The target was nucleoside 2-deoxyribosyltransferase from a Caldilineaceae bacterium.

Target sequence: MPMQNIAICGSMTFIEQMRALCNELEAKGHRVFLPQDDEFDYQMRNAEAQIARKQKYIDDHLTKIRMSDAVLIANYDKHGVAGYIGPNTLMEMAFAYALGKEIWLLHAPGAQACQVEVLGLQPTVLEGFLQHLPNK

Starting nanobody, numbered sequentially: QVQLVETGGGLVQPGGSLRLSCTASGFIVSQYRMTWYRQAPGKQRELVAVIYGRFASTNYTDSVRGRFTISRDNTKNMVYLQMNSLKPEDTAVYYCNVGSSDSWGQGTQVTVSS

All structures and binding outcomes described here were computed rather than measured.

## Mutant 1: G53V/S100R

In the nanobody's CDR2, G53 hydrogen-bonded through its backbone to target T124, while S100 in CDR3 had no stable contact. G53V/S100R was predicted to bind far worse, so the starting nanobody remained the working design. No reliable complex emerged. Valine may have crowded the close backbone approach that glycine allowed, although the arginine could also have been responsible.

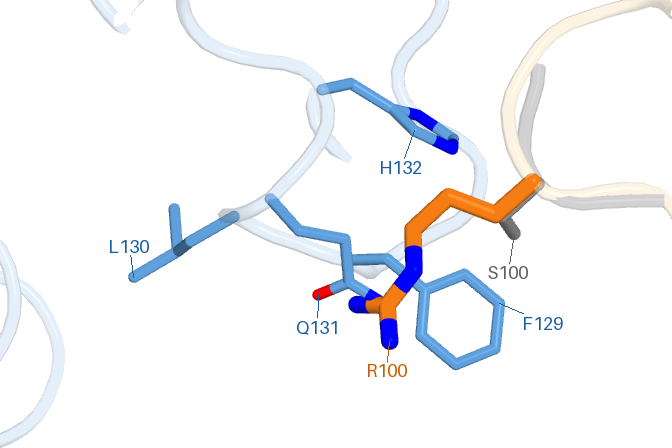
S100R overlaid on the earlier pose near target F129, Q131 and H132, with the old side chain gray, the new one orange and target residues blue. The close-ups each come from a single predicted structure, whose polar contacts are dashed; the text goes by what most predictions agree on, which may be fewer bonds.

## Mutant 2: I28P

I28P replaced a CDR1 residue that made no consistent contact with the target. Predicted binding was greatly reduced, and the nanobody could not be placed with confidence. Lost contacts did not explain this; proline, which restricts the backbone, may have distorted the loop.

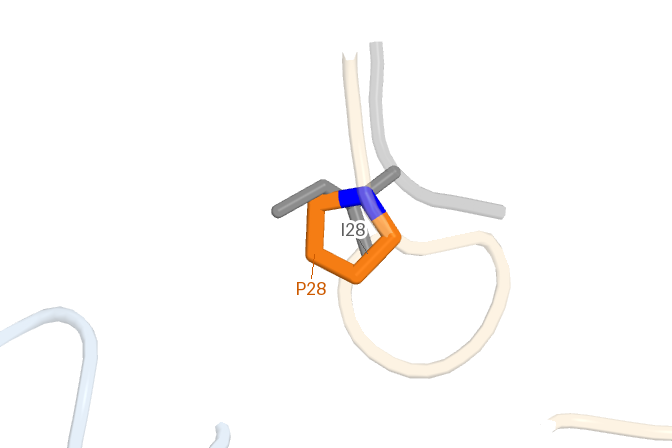
I28P, with no target residue near enough to draw.

## Mutant 3: S30T/S100T

S30T/S100T added a methyl group to two serines: S30 in CDR1, which grazed target P123 and T124, and the unengaged S100. Predicted binding was essentially unchanged, and the mutant was not kept. T30 behaved like the serine, whereas T100 hydrogen-bonded to target E127 and packed against E127, F129 and H132. These extra contacts brought no evident net benefit.

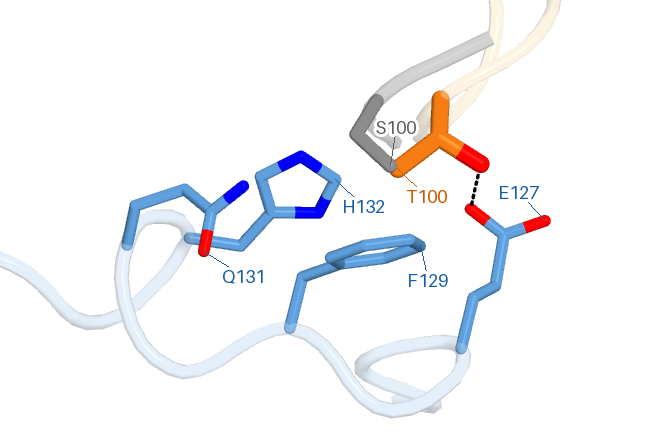
S100T beside target E127, F129 and H132.

## Mutant 4: G53Y/S57K

G53Y/S57K enlarged two CDR2 residues, the glycine bonded to target T124 and a serine that brushed target E102. The pair was computed to be strongly unfavorable and gave no dependable pose. Lysine might have complemented the glutamate, but a tyrosine ring plausibly lacked room at position 53. Neither edit was tested alone.

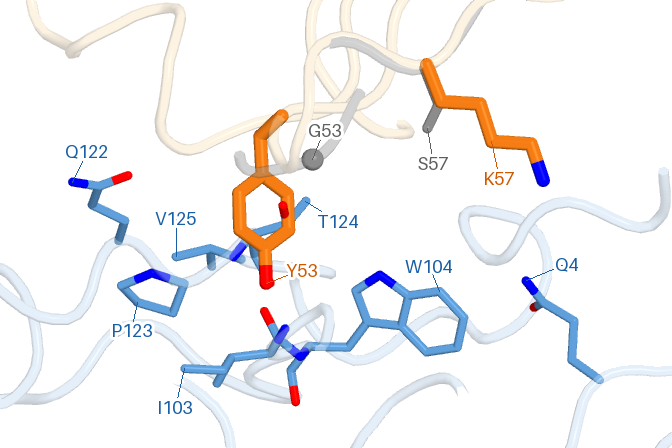
G53Y/S57K overlaid on the earlier pose, near target W104, Q122 and T124.

## Mutant 5: S30L/Y32R

S30L/Y32R altered CDR1, where S30 lightly touched target P123 and T124 and Y32 rested against target V125. The mutant came out behind in the prediction, and its placement was uncertain. Arginine was probably a poorer partner than an aromatic ring for the nonpolar valine, though the leucine may have contributed.

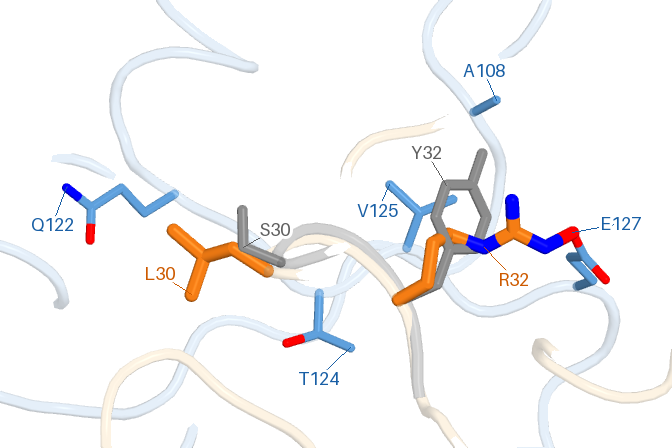
S30L/Y32R with target T124, V125 and E127.

## Mutant 6: S30T/Q31L

S30T/Q31L changed the lightly engaged S30 and its neighbor Q31, whose backbone hydrogen-bonded to that of target V125. Predicted binding was improved, and both edits entered the working design. L31 kept the backbone bond and added packing against target L119, Q122 and P123, while T30 only grazed P123. Covering that largely nonpolar patch with leucine was a plausible source of the gain, but the edits were not separated.

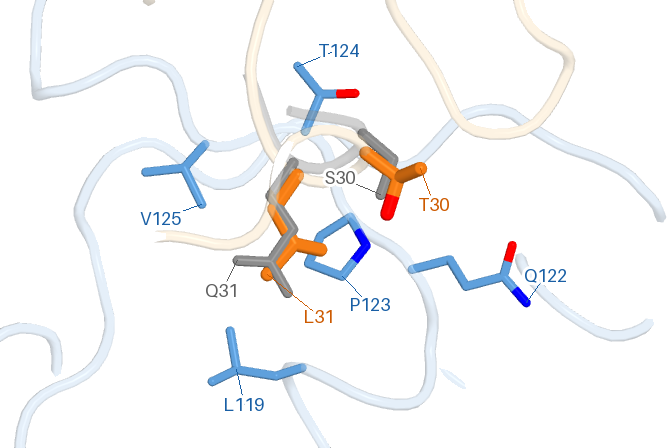
S30T/Q31L beside target L119, Q122, P123 and V125.

## Mutant 7: R54Y

R54Y replaced a heavily engaged CDR2 residue. R54 hydrogen-bonded to the backbones of target Y97 and K101, lay against Y97, G100 and Q122, and bonded to E102 through its own backbone. The edit was predicted to impair binding severely, leaving no credible pose. Tyrosine probably could not reproduce the flexible reach of arginine or its ability to donate hydrogen bonds to several carbonyls.

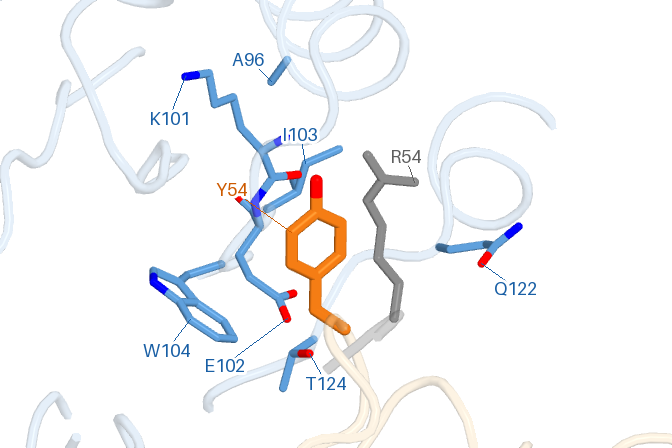
R54Y overlaid on the earlier pose, near target K101, E102 and Q122.

## Mutant 8: Y52E/S57D

Y52E/S57D put two acids into CDR2, where Y52 packed against target W104 and P134 and S57 skimmed target E102. The mutant was predicted to bind worse. E52 retained only a faint contact with P134, and D57 sat close to the similarly charged E102. Charge repulsion was a likely cost, perhaps compounded by placing a carboxylate beside a nonpolar surface.

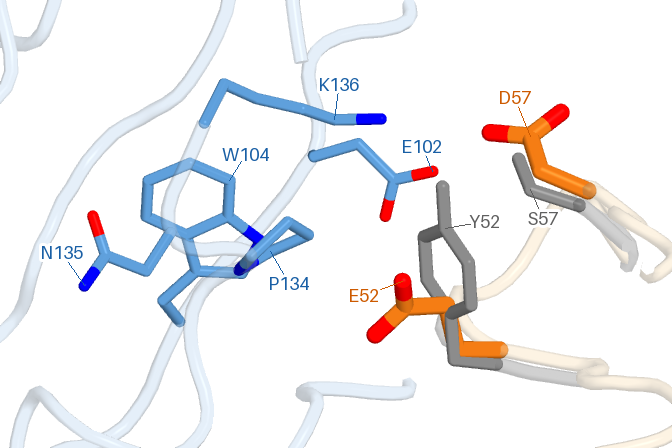
Y52E/S57D with target E102, W104 and P134.

## Mutant 9: L31T/Y32S

L31T/Y32S made two CDR1 side chains smaller and more polar. L31 had covered target L119, Q122 and P123, and Y32 had lain against target V125 and E127. The mutant came out far behind in the prediction. No trustworthy pose was available, but the shorter side chains presumably gave up much of that packing.

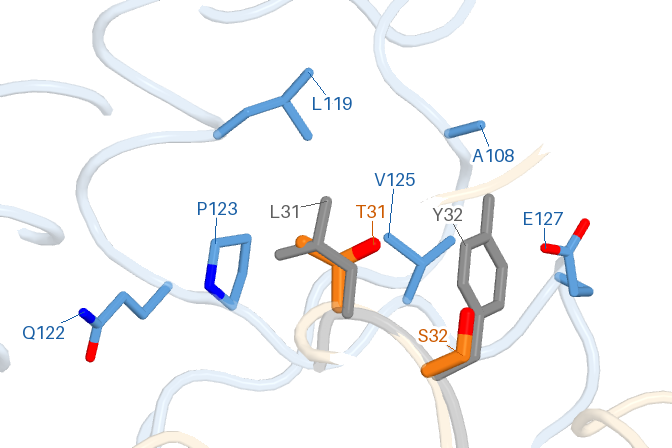
L31T/Y32S near target L119, P123, V125 and E127.

## Mutant 10: L31K/Y52N

L31K/Y52N exchanged the leucine on the target's L119 patch and the tyrosine on target W104 and P134. Predicted binding was sharply reduced, with no well-defined complex. Charged or polar groups may have suited these mostly nonpolar surfaces poorly, though the loss could not be assigned to either edit.

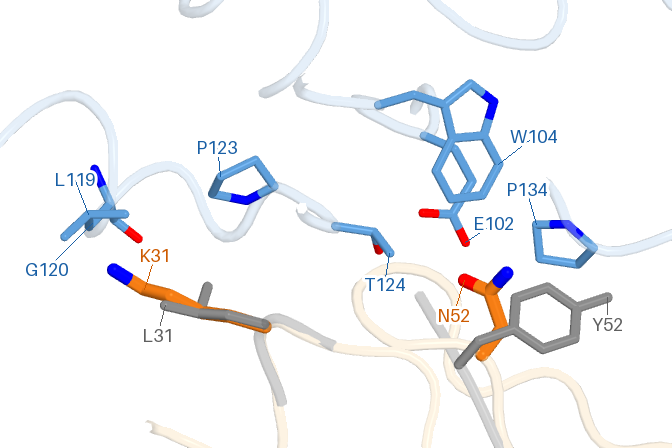
L31K/Y52N overlaid on the earlier pose, near target W104, L119, P123 and P134.

## Mutant 11: R33P/Y52G

R33P/Y52G removed two large side chains: R33 in CDR1, which only brushed target T124 and H132, and Y52, which lay on target W104 and P134. The mutant came out ahead in the prediction and became the working design.

P33 packed against target T124 and H132, while G52 made only glancing contacts. Nanobody T35 and V50 now also met H132, and framework Y37 hydrogen-bonded to it. In exchange, L31 lost its packing on target Q122, and R54 and S100 lost hydrogen bonds to target K101 and H132, respectively. Removing bulk seemed to let the body of the nanobody settle around the histidine.

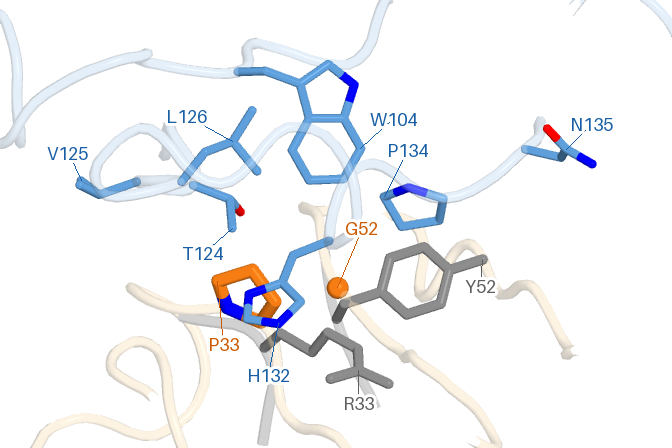
R33P/Y52G with target W104, T124, H132 and P134.

## Mutant 12: S100T

S100T changed a serine that by now hydrogen-bonded through its backbone to target E127. The edit was computed to be favorable and was carried forward. T100 kept that bond, added a side-chain hydrogen bond to E127, and packed against target E127 and F129. Threonine offers a hydroxyl and a methyl together, which likely suited this acidic and aromatic pair. The same edit had accompanied no gain in mutant 3, so its value apparently depended on the surrounding interface.

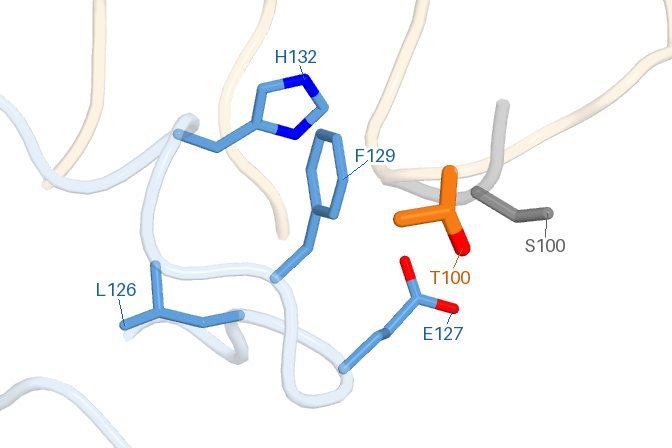
S100T beside target L126, E127 and F129.

## Mutant 13: P33R/S57A

P33R/S57A restored arginine where proline met target T124 and H132, and trimmed S57, which now hydrogen-bonded to target E102 and packed against W104 and P134. The mutant was predicted to bind much worse. The pose shifted, R33 scarcely reached T124, and A57 had no lasting contact. Nanobody T35, Y37 and L47 all lost target H132, so damage at either site could have mattered.

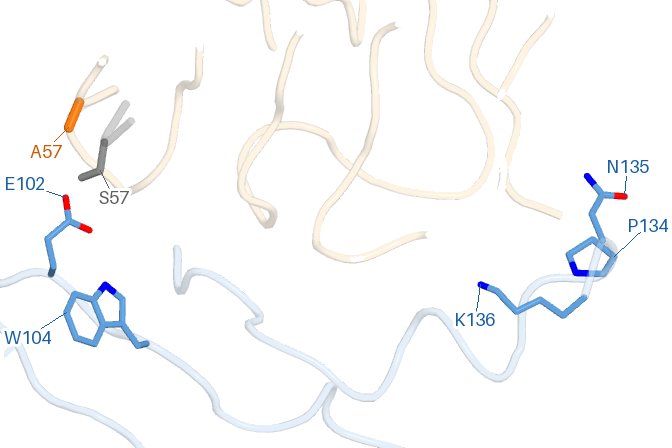
S57A with target E102, W104 and P134.

## Mutant 14: L31Y/F55R

L31Y/F55R replaced L31, now packed against target V125, and CDR2 residue F55, which lay across target G100, K101 and E102. Predicted binding was greatly reduced. Both positions kept their backbone hydrogen bonds, but Y31 no longer packed on V125 and R55 packed only on E102. P33 also lost target H132, and T100 its backbone bond to target E127. Any attraction between arginine and the glutamate apparently failed to repay these losses.

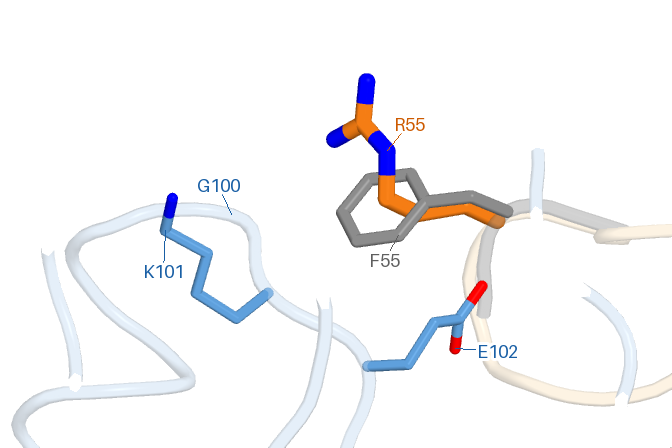
F55R beside target G100, K101 and E102.

## Mutant 15: L31I/R54L

L31I/R54L changed the leucine against target V125 and the arginine engaging target Y97, E102 and Q122. The combination was computed to be highly unfavorable, and no convincing pose was found. Leucine's side chain cannot hydrogen-bond to the target backbone, so the result fitted the need for arginine suggested by R54Y, although isoleucine's branching may also have hurt.

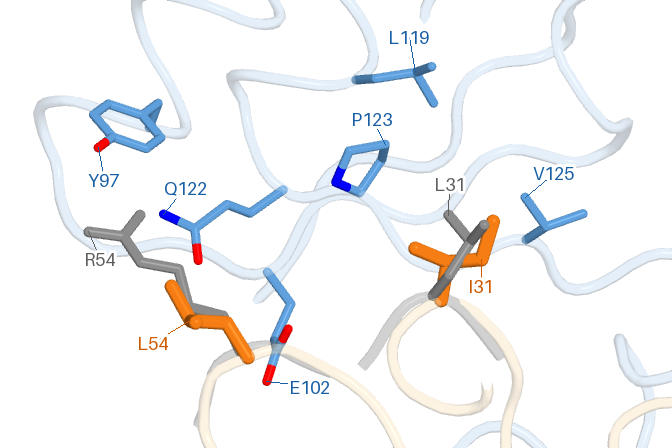
L31I/R54L near target Y97, E102, Q122 and V125.

## Mutant 16: P33Y/G99N

P33Y/G99N enlarged the proline on target T124 and H132 and a CDR3 glycine that grazed target E127 and H132. The mutant came out behind in the prediction. Y33 hydrogen-bonded to target W104, and N99 to the backbones of target V125 and L126. However, the pose moved, and T35 and Y37 lost H132. The added bulk may have bought new bonds at the expense of a better overall fit.

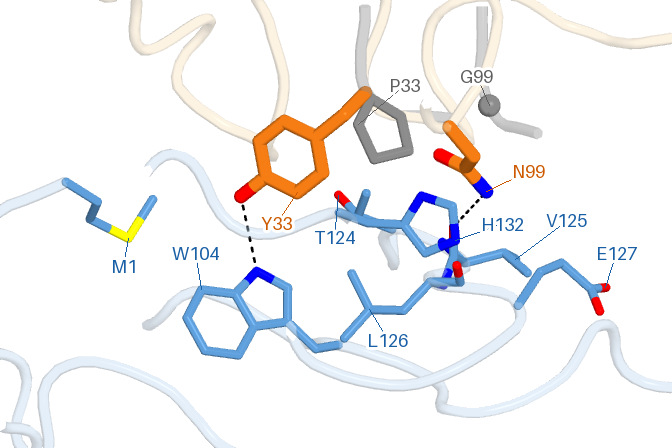
P33Y/G99N with target W104, V125, L126 and H132.

## Mutant 17: T58S/G99S

T58S/G99S altered T58 in CDR2, paired backbone to backbone with target N135, and the glycine near target E127 and H132. These small edits were predicted to impair binding greatly. S58 kept the backbone bond, and S99 made only faint contacts. P33 and T35 traded target H132 for F129, and Y37 lost its bond to H132. A side chain at position 99 may have disturbed this region, but T58S could not be excluded.

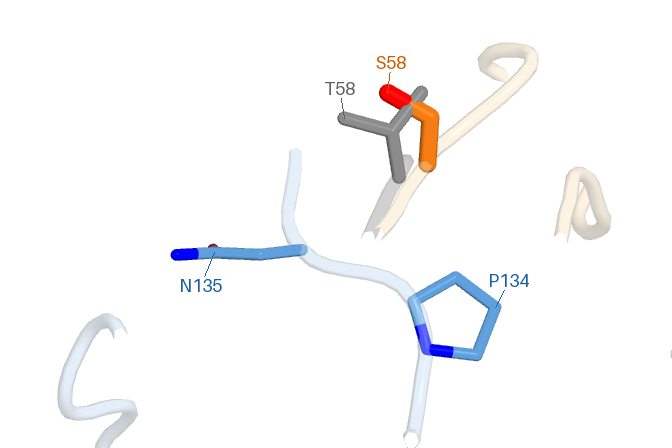
T58S beside target P134 and N135.

## Mutant 18: P33R

P33R alone reverted the proline that packed against target T124 and H132. It was predicted to bind far worse. R33 only brushed those residues, and the shifted pose separated T35, Y37 and L47 from H132. Regained contacts with target Q122 and K101 did not compensate. This isolated the importance of proline in the working design, probably because its compact ring left room for the close fit around the histidine.

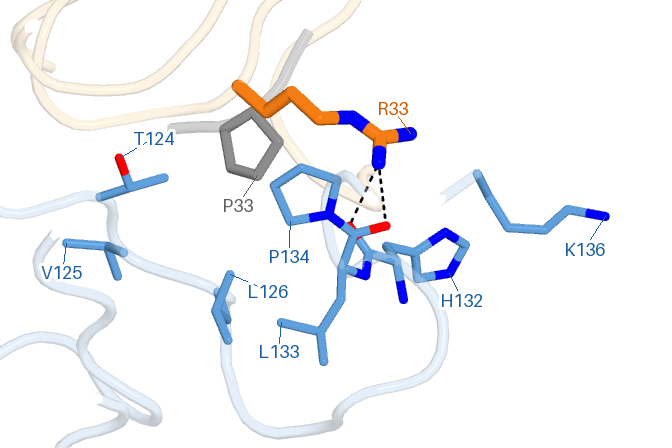
P33R with target T124, H132 and P134.

## What the predictions favor

The best design was mutant 12, carrying S30T/Q31L/R33P/Y52G/S100T. It was predicted to bind far better than the starting nanobody, with moderate confidence in the modelled interface.

Final sequence: QVQLVETGGGLVQPGGSLRLSCTASGFIVTLYPMTWYRQAPGKQRELVAVIGGRFASTNYTDSVRGRFTISRDNTKNMVYLQMNSLKPEDTAVYYCNVGTSDSWGQGTQVTVSS

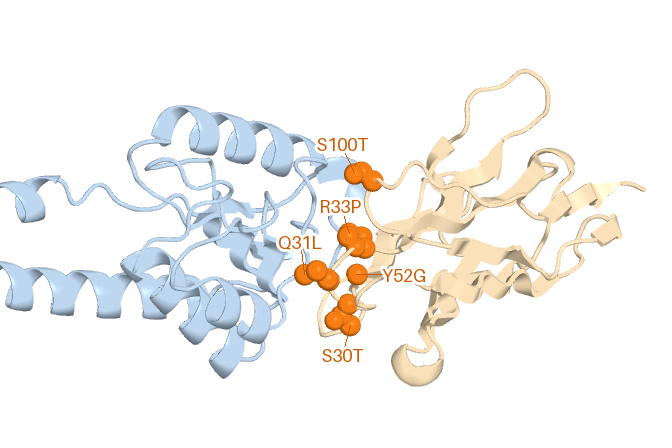
The final complex, with the target pale blue, the nanobody pale orange and side chains that differ from the start as orange spheres.

The predictions favor a binder that fits closely around target H132, using proline at position 33 together with T35, Y37, L47 and V50. Glycine at 52 accompanied that fit, though its own contribution was never isolated. In this setting, threonine is preferred to serine at 100, where it meets target E127 and F129. Leucine at 31 and tyrosine at 32 supply nonpolar packing on target V125.

In CDR2, the predictions favor arginine at 54 to reach the backbone of target Y97. Less directly, they support phenylalanine at 55 across target G100 to E102, and a small hydrogen-bonding residue at 57.

They argue against large side chains at 33 and, on the evidence of paired edits, against replacing G53 or G99, placing an acid near target E102, or putting small polar or charged residues at 31 and 32. New contacts elsewhere did not make up for loosening the predicted fit around target H132.